Biochemist: The target is a bacterial phosphoheptose isomerase: MNYQIIKNWEKKIIYVDIDETICNTPSCRNYERAVPNMSNIDKINKLSVNNEIVYWTARGTGSGINWEKVTIEQFENWGVKCQSLKFNKPVYDIFIDDKNVESKLFFNDN
The starting nanobody is: QVQLVESGGGSVQAGGSLRLSCAASGRTSSLKSMAWFRQAPGKERENVAVISLLSGRAYYAESVKGRFTISRDNAKNTVYLQMNSLKPEDTAVYYCAASRGMVGRFYVPEDFAYWGQGTQVTVSS

This is the structural model for those sequences.
Amino acid sequence: MNYQIIKNWEKKIIYVDIDETICNTPSCRNYERAVPNMSNIDKINKLSVNNEIVYWTARGTGSGINWEKVTIEQFENWGVKCQSLKFNKPVYDIFIDDKNVESKLFFNDN
Amino acid sequence: QVQLVESGGGSVQAGGSLRLSCAASGRTSSLKSMAWFRQAPGKERENVAVISLLSGRAYYAESVKGRFTISRDNAKNTVYLQMNSLKPEDTAVYYCAASRGMVGRFYVPEDFAYWGQGTQVTVSS
Repeated sequence: MNYQIIKNWEKKIIYVDIDETICNTPSCRNYERAVPNMSNIDKINKLSVNNEIVYWTARGTGSGINWEKVTIEQFENWGVKCQSLKFNKPVYDIFIDDKNVESKLFFNDN
Repeated sequence: QVQLVESGGGSVQAGGSLRLSCAASGRTSSLKSMAWFRQAPGKERENVAVISLLSGRAYYAESVKGRFTISRDNAKNTVYLQMNSLKPEDTAVYYCAASRGMVGRFYVPEDFAYWGQGTQVTVSS
């Protein structure tokens, strides 16, 4: 993985997860109690200047609960900037992919 | 692909009220935010208010909190700025702006791709 190159991205479409990526959410999936990671939010907001940021979340995929209103209001309060917010991300444990960046390493290096 | 037209500007005595309107036309269905900015002569453009077209929530500059209210019509194509208890310091050209992106409490002019031509508000003592 070459994390240093990714900080120079321009004209990319970048998909970003929400929970455990730009916020910490209680283990009971109580998304209303999510705590923003303002450092990580600021880093993605800076990327949004020259790239298209799409947030994609599995919030509600397993439970069927609609978390859209809560998520929109959190984004507005936290100052998240993005072109779109998508739901219905599949629930998975491991994602093996050639266009993937591990989030903790990304945010630690950028 | 989006046109914004402000109206409702004019002259008023201090303590008075004005209501500005901003009508959006064109490809408006994906707009997510609309805002008012203002610019007095010789000064930089400053934030006044922003409203989310998704949630209806609004955020205000400190200088106008409690006096100004931003709102939208049911179709989300027109936003308003109700300005009460006007002061001479509120004299400026008021601009409507719109974005296809989500913005919120930390918005800046650069977040907005679409701008109106502005409407003059003059508050005399």

Structural biologist: All the structures and effects here come from comparing computed models, with nothing measured.

Biochemist: Numbering each chain sequentially, what's the binding outcome of the nanobody swaps L54M and G104D?

Structural biologist: A large predicted reduction. Originally, Leu54 in CDR2 rests against target Ile72, and Gly104 in CDR3 grazes target Glu76. The mutant has no reliable placement on the target. Aspartate might repel that glutamate, but I can't separate the swaps. We keep the starting design.

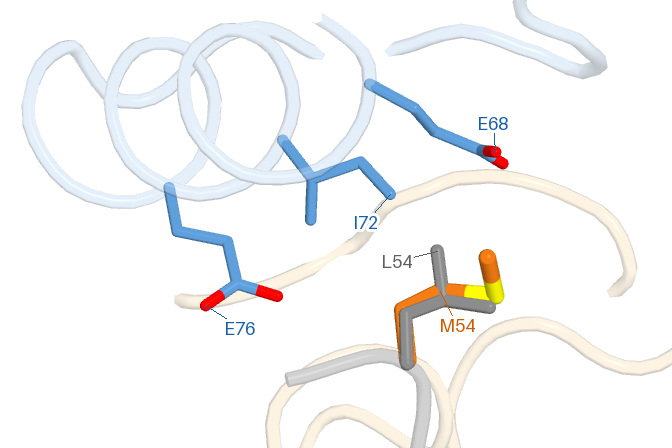
L54M near target Glu68, Ile72 and Glu76, with the old side chain gray, the new one orange and target residues blue. The close-ups each come from a single predicted structure, whose polar contacts are dashed; the text goes by what most predictions agree on, which may be fewer bonds.

Biochemist: Does G101K, in CDR3, improve binding?

Structural biologist: Yes, a predicted improvement. Glycine hardly reaches target Cys82, whereas lysine lies against both Cys82 and Gln83. Its long side chain probably covers unused surface on that target loop, outweighing the loss of Leu54's contact with target Ile72. This becomes the best design so far.

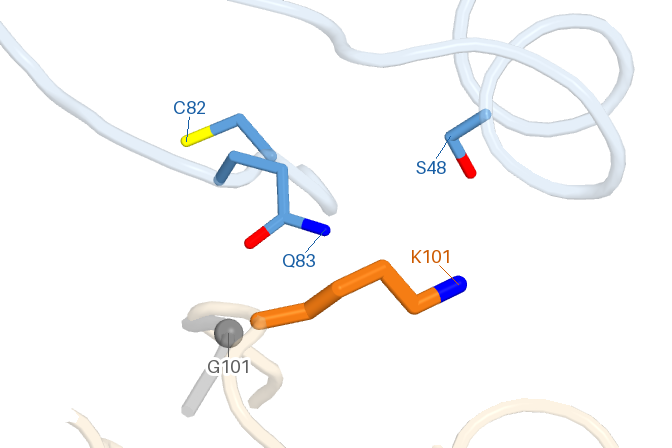
G101K beside target Ser48, Cys82 and Gln83.

Biochemist: What's the verdict on adding R57Y, Y59T and F106Q?

Structural biologist: Unfavourable, with much weaker predicted binding. In CDR2, Arg57 forms a salt bridge with target Glu73, Tyr59 leans on target Glu76, and both hydrogen-bond to target Asn77. In CDR3, Phe106 sits against target Trp78. Removing a positive charge and these rings together may cost too much, and the mutant finds no convincing fit.

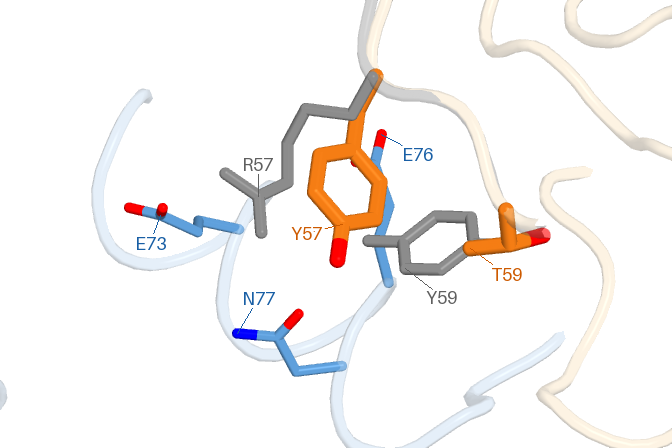
R57Y and Y59T overlaid on the earlier pose, near target Glu73, Glu76 and Asn77.

Biochemist: Would Y59F, V103P and G104D make a stronger or weaker candidate?

Structural biologist: Much weaker, the prediction says, with no dependable binding position. Phenylalanine lacks the hydroxyl that lets Tyr59 bond to target Asn77. Val103 and Gly104 only skim the target, but proline and aspartate could distort CDR3. Any of these might be responsible.

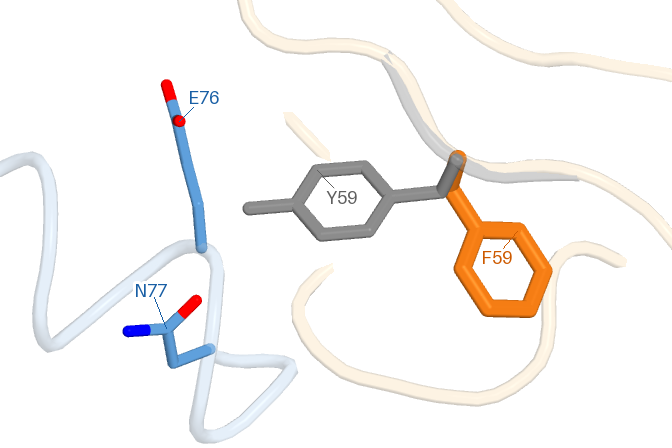
Y59F overlaid on the earlier pose, beside target Glu76 and Asn77.

Biochemist: How does binding change with S52P, K101N and Y107L?

Structural biologist: It's predicted to fall. Proline in CDR2 can't supply Ser52's hydrogen bond to target Glu76. Asn101 trades lysine's packing for a hydrogen bond to target Gln83, and Leu107 in CDR3 loses tyrosine's faint touch on target Lys81. Meanwhile, the nanobody's Met102 shifts from target Ile72 and Phe75 toward Ser84 and Leu85, suggesting a less favourable seating.

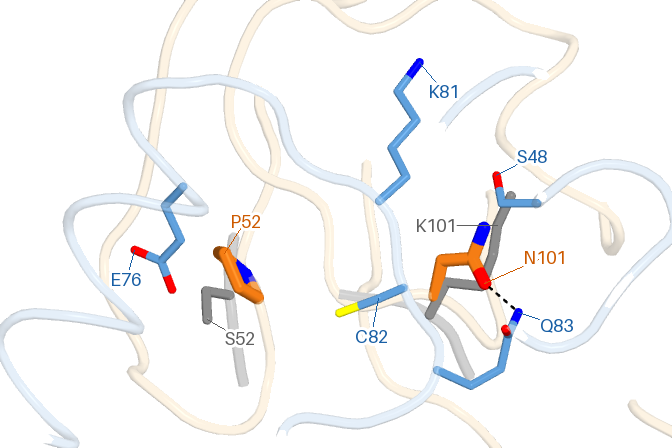
K101N and S52P with target Ser48, Glu76, Lys81, Cys82 and Gln83.

Biochemist: Is the mutant with S52G, R57Y and F106W an improvement?

Structural biologist: No, a large predicted regression, and its placement is uncertain. It gives up Ser52's hydroxyl at target Glu76 and Arg57's charge at target Glu73, both natural partners for an acidic helix. Tryptophan also brings a bigger ring where Phe106 meets target Trp78, though its own effect is unclear.

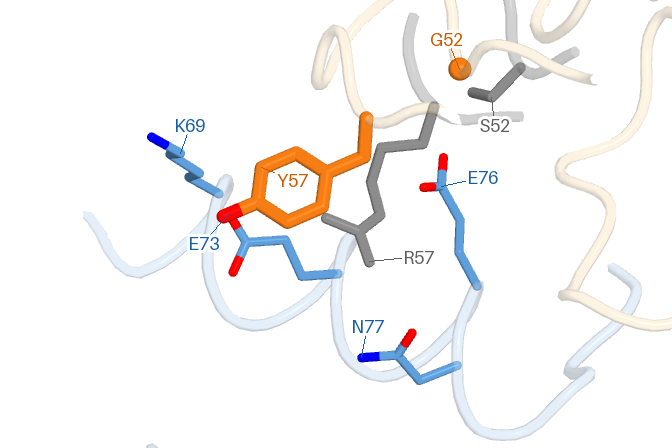
R57Y and S52G near target Lys69, Glu73, Glu76 and Asn77.

Biochemist: What's the verdict on S52T alone?

Structural biologist: Strongly unfavourable for predicted binding. Threonine keeps a hydroxyl, yet it only brushes target Glu76, where serine makes a hydrogen bond. Arg57 and Tyr59 pick up contacts with that glutamate, but Met102 leaves target Phe75, and Phe106 loses its backbone bond to target Lys81. I infer that this spot needs serine's exact geometry, which even an extra methyl disturbs.

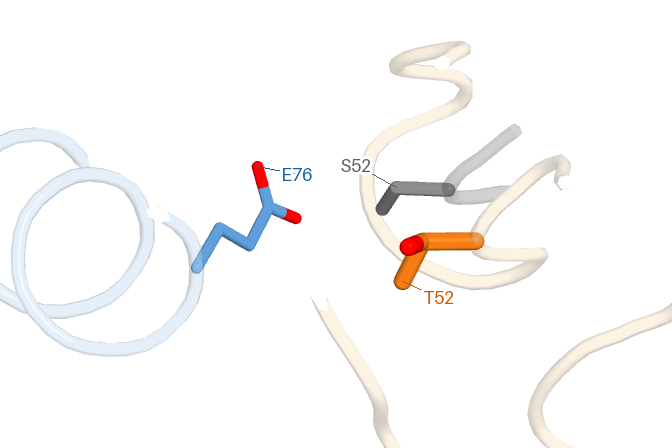
S52T beside target Glu76.

Biochemist: Is S52T with K101F and F106G stronger or weaker?

Structural biologist: Far weaker in the model, with no trustworthy complex. S52T is already costly alone. Here a rigid ring also replaces Lys101 against target Cys82 and Gln83, and glycine removes the ring meeting target Trp78. Neither can be judged separately.

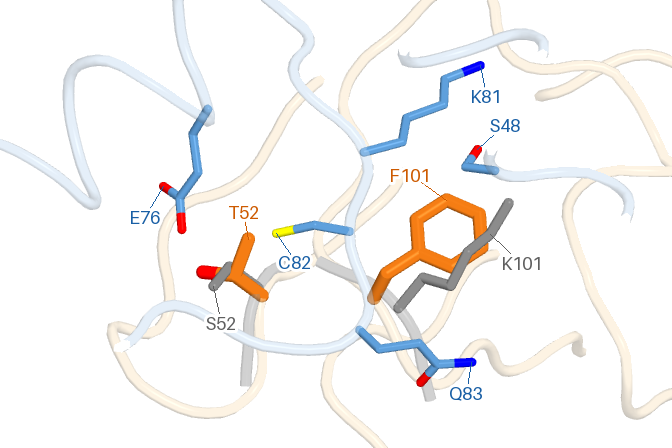
K101F and S52T overlaid on the earlier pose, with target Glu76, Cys82 and Gln83.

Biochemist: What comes of R57K, Y59L and R100Y?

Structural biologist: A reduction in predicted binding. Lys57 still bonds to target Asn77 and now lies against target Glu76, but arginine's salt bridge to target Glu73 is gone. Leu59 makes no lasting contact, perhaps lacking tyrosine's reach. Position 100 in CDR3 stays marginal beside target Cys82 and Gln83. Leu54 regains target Ile72, while Phe106 slips off target Trp78.

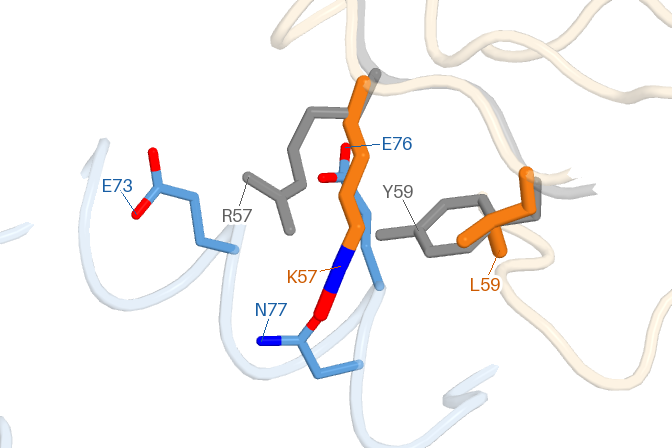
R57K and Y59L near target Glu73, Glu76 and Asn77.

Biochemist: Do K32G and S55N improve on the best design so far?

Structural biologist: No, predicted binding drops sharply, and no clear binding mode emerges. Lys32 in CDR1 hydrogen-bonds to the backbone of target Gln83, which glycine can't reach. Ser55 in CDR2 bonds to target Glu76, and asparagine may be too long to copy it.

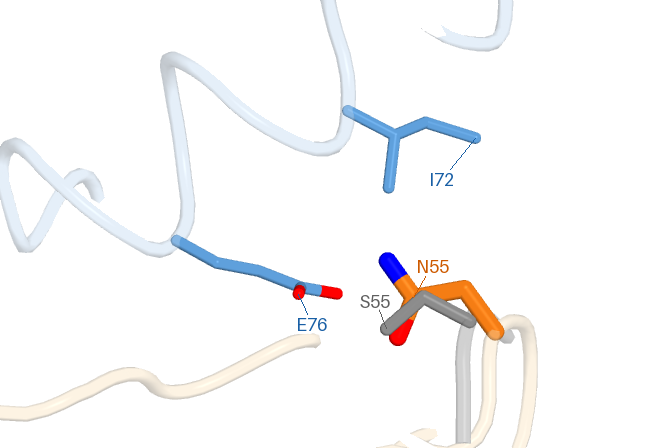
S55N overlaid on the earlier pose, near target Ile72 and Glu76.

Biochemist: What's the verdict on R100K, F106R and Y107F?

Structural biologist: Favourable: predicted binding improves. Arg106 keeps the backbone bond to target Lys81, but leaves target Trp78 to lie against Met38 and form a salt bridge with Asp42. Lys100 just grazes target Gln83, Phe107 loses tyrosine's slight touch on target Lys81, and Tyr59's hydrogen bond moves from target Asn77 to Glu76. The new charge pair could help, but no swap is isolated. All three carry forward into the best design so far.

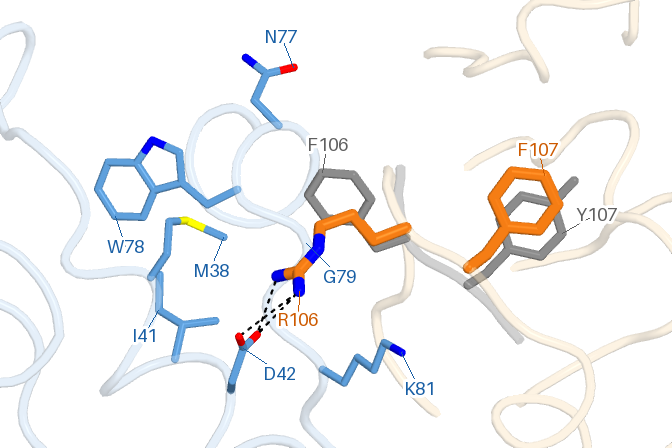
F106R and Y107F with target Met38, Asp42, Trp78 and Lys81.

Biochemist: From there, would R57Y, G104W and R106M be stronger or weaker?

Structural biologist: Much weaker, going by the prediction, which can't settle on a complex. Arg57 now pairs with target Glu76 and Arg106 with target Asp42, and neutral replacements can't form those salt bridges. Tryptophan at 104 may also crowd target Glu76.

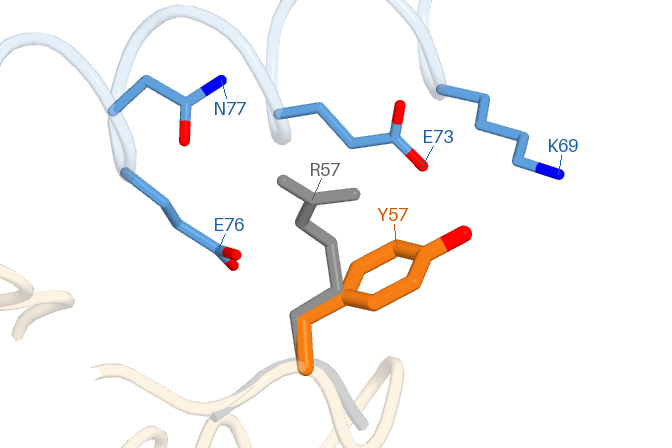
R57Y overlaid on the earlier pose, near target Glu73, Glu76 and Asn77.

Biochemist: What's the outcome of K101T, R105P and R106D, all in CDR3?

Structural biologist: A steep fall in predicted binding. Thr101 still engages the target loop, packing against Lys81 and Cys82 and bonding to Gln83. But Pro105, which has no backbone NH, loses Arg105's main-chain bond to target Glu76 and its contact with Asn77. Asp106 abandons target Met38 and Asp42, where its charge is probably unwelcome, and loses the backbone bond to target Lys81.

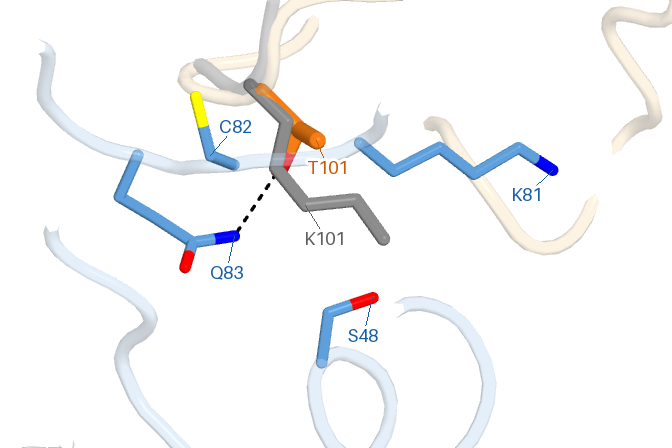
K101T beside target Ser48, Lys81, Cys82 and Gln83.

Biochemist: Do S52R, R106Q and D111P give an improvement?

Structural biologist: No, a major predicted regression, without a credible fit. Arginine is unlikely to reproduce Ser52's short bond to target Glu76. Gln106 lacks the charge to pair with target Asp42, and proline removes the salt bridge from Asp111, in CDR3, to target Lys81.

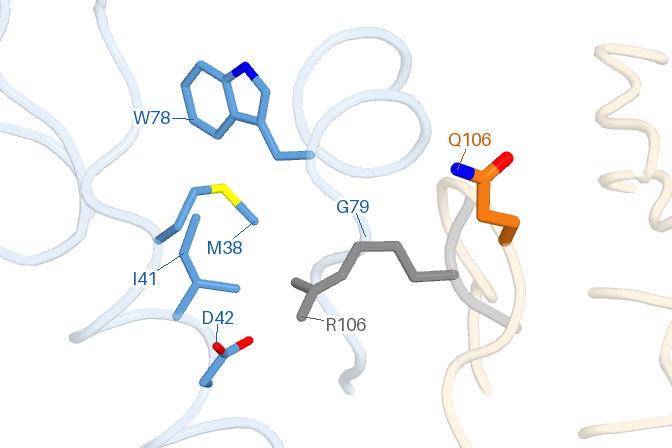
R106Q overlaid on the earlier pose, near target Met38, Asp42 and Trp78.

Biochemist: And the verdict on S55K with G104R?

Structural biologist: Very unfavourable for modelled binding, and the mutant can't be placed reliably. Both swaps put positive charge near target Glu76, which sounds complementary. But Ser55 already bonds to it and Gly104 skims it, so there may be no room for long side chains.

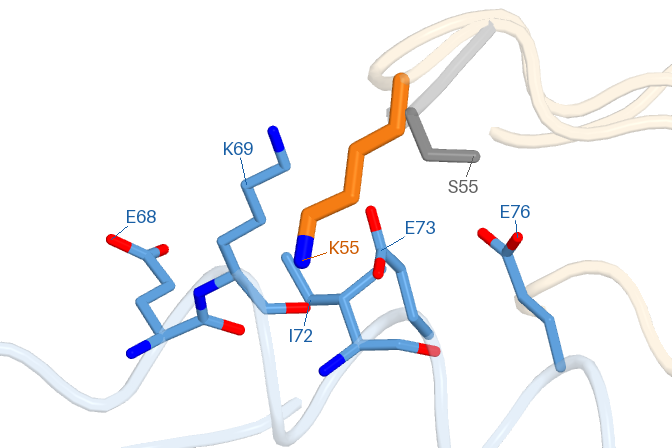
S55K overlaid on the earlier pose, near target Ile72, Glu73 and Glu76.

Biochemist: Would Y59F with R106F be a stronger or weaker candidate?

Structural biologist: Stronger, the model suggests. Phe59 gives up tyrosine's hydrogen bond to target Glu76 but lies against both Glu76 and Asn77. The restored Phe106 trades target Met38 and Asp42 for Trp78, keeping its backbone bond to Lys81. Ser52 also nestles against target Glu76, and Arg57 gains a bond to target Glu73's backbone. Closer packing may outweigh the lost polar contacts. Evidently the hydroxyl at 59 and the salt bridge from 106 are both dispensable here. This is now the best design so far.

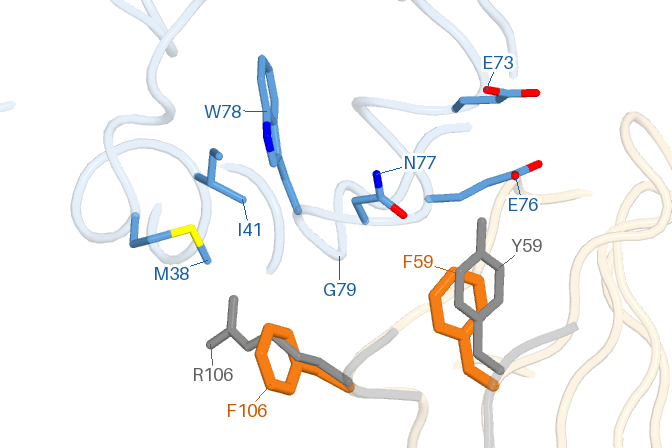
R106F and Y59F with target Met38, Glu76, Asn77 and Trp78.

Biochemist: What do K32S and S55H do to binding?

Structural biologist: They bring a large predicted reduction and leave the placement unresolved. Serine is probably too short to replace Lys32's bond to the backbone of target Gln83, while histidine may be too bulky for Ser55's spot at target Glu76.

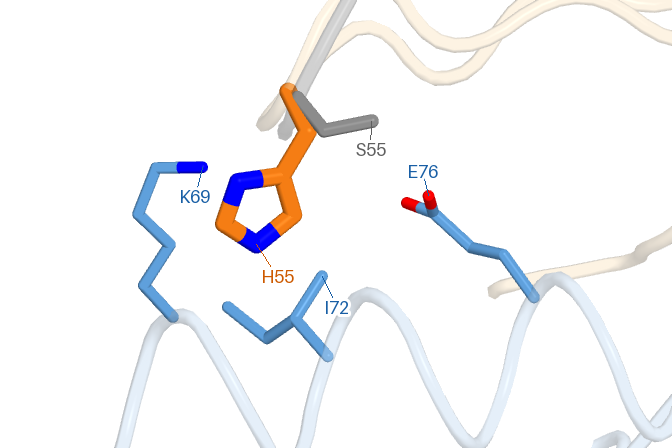
S55H overlaid on the earlier pose, near target Lys69, Ile72 and Glu76.

Biochemist: Is R57D with G104N an improvement?

Structural biologist: No, it's predicted to be far worse, with no convincing complex. Arg57 engages target Glu73, Glu76 and Asn77, so aspartate would face like charges. Asn104 also adds bulk beside target Glu76 and may restrict a backbone shape that glycine allows.

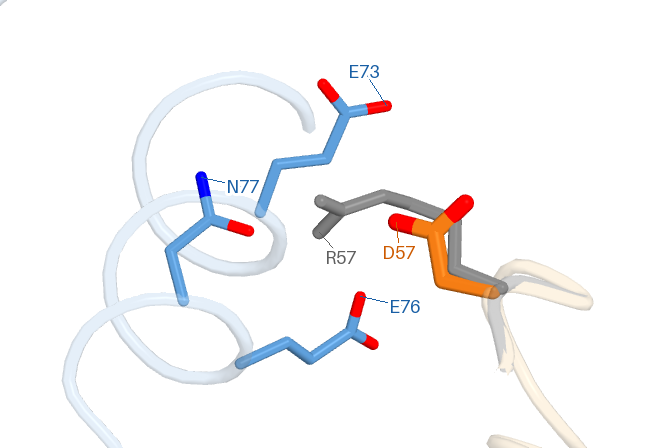
R57D overlaid on the earlier pose, near target Glu73, Glu76 and Asn77.

Biochemist: What's the verdict on S55D and F59G?

Structural biologist: Unfavourable, with much weaker predicted binding and an uncertain fit. Aspartate replaces Ser55's hydrogen-bond donor with a charge likely to repel target Glu76, and glycine strips away the ring covering target Glu76 and Asn77.

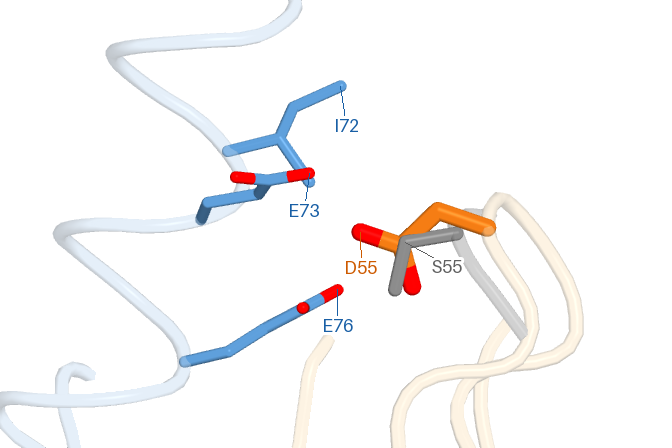
S55D overlaid on the earlier pose, near target Ile72, Glu73 and Glu76.

Biochemist: Which design is best overall?

Structural biologist: The one carrying Y59F, R100K, G101K and Y107F, with Phe106 restored. It has a confidently modelled interface and is predicted to bind far better than the start.
Its sequence is: QVQLVESGGGSVQAGGSLRLSCAASGRTSSLKSMAWFRQAPGKERENVAVISLLSGRAFYAESVKGRFTISRDNAKNTVYLQMNSLKPEDTAVYYCAASKKMVGRFFVPEDFAYWGQGTQVTVSS

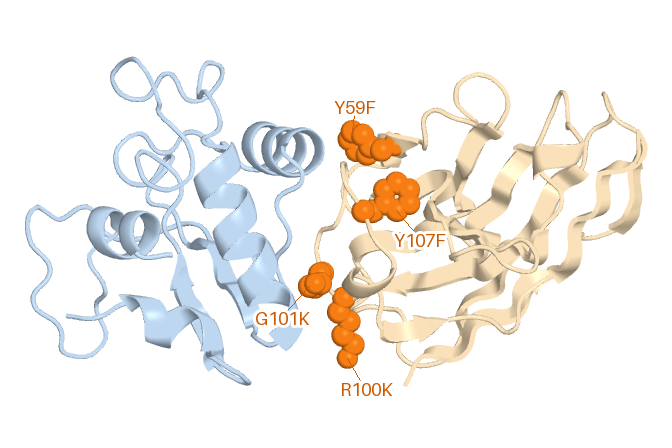
The final complex, with the target pale blue, the nanobody pale orange and side chains that differ from the start as orange spheres.

Biochemist: So what does this target want from a binder?

Structural biologist: The predictions favour gripping both its acidic helix and the loop that follows. At the helix, they favour small hydroxyl donors, Ser52 and Ser55, for target Glu76, a long positive Arg57 for target Glu73, Glu76 and Asn77, and an aromatic ring at 59. Arg105 adds a backbone bond to target Glu76, and hydrophobic Met102 packs against target Ile72, Phe75 and Cys82.

Along the loop, Lys32 reaches target Gln83's backbone, and acidic Asp111 pairs with target Lys81. Lysine at 101, the only gain isolated to one swap, covers target Cys82 and Gln83 and, in the final model, bonds to target Ser48. Position 106 suits phenylalanine against target Trp78, or arginine reaching target Asp42.

The predictions disfavour even threonine at 52. They also argue against replacing Ser55 or Gly104, adding acids near target Glu76, or losing Arg57 or the ring at 59, though those warnings rest on combined swaps.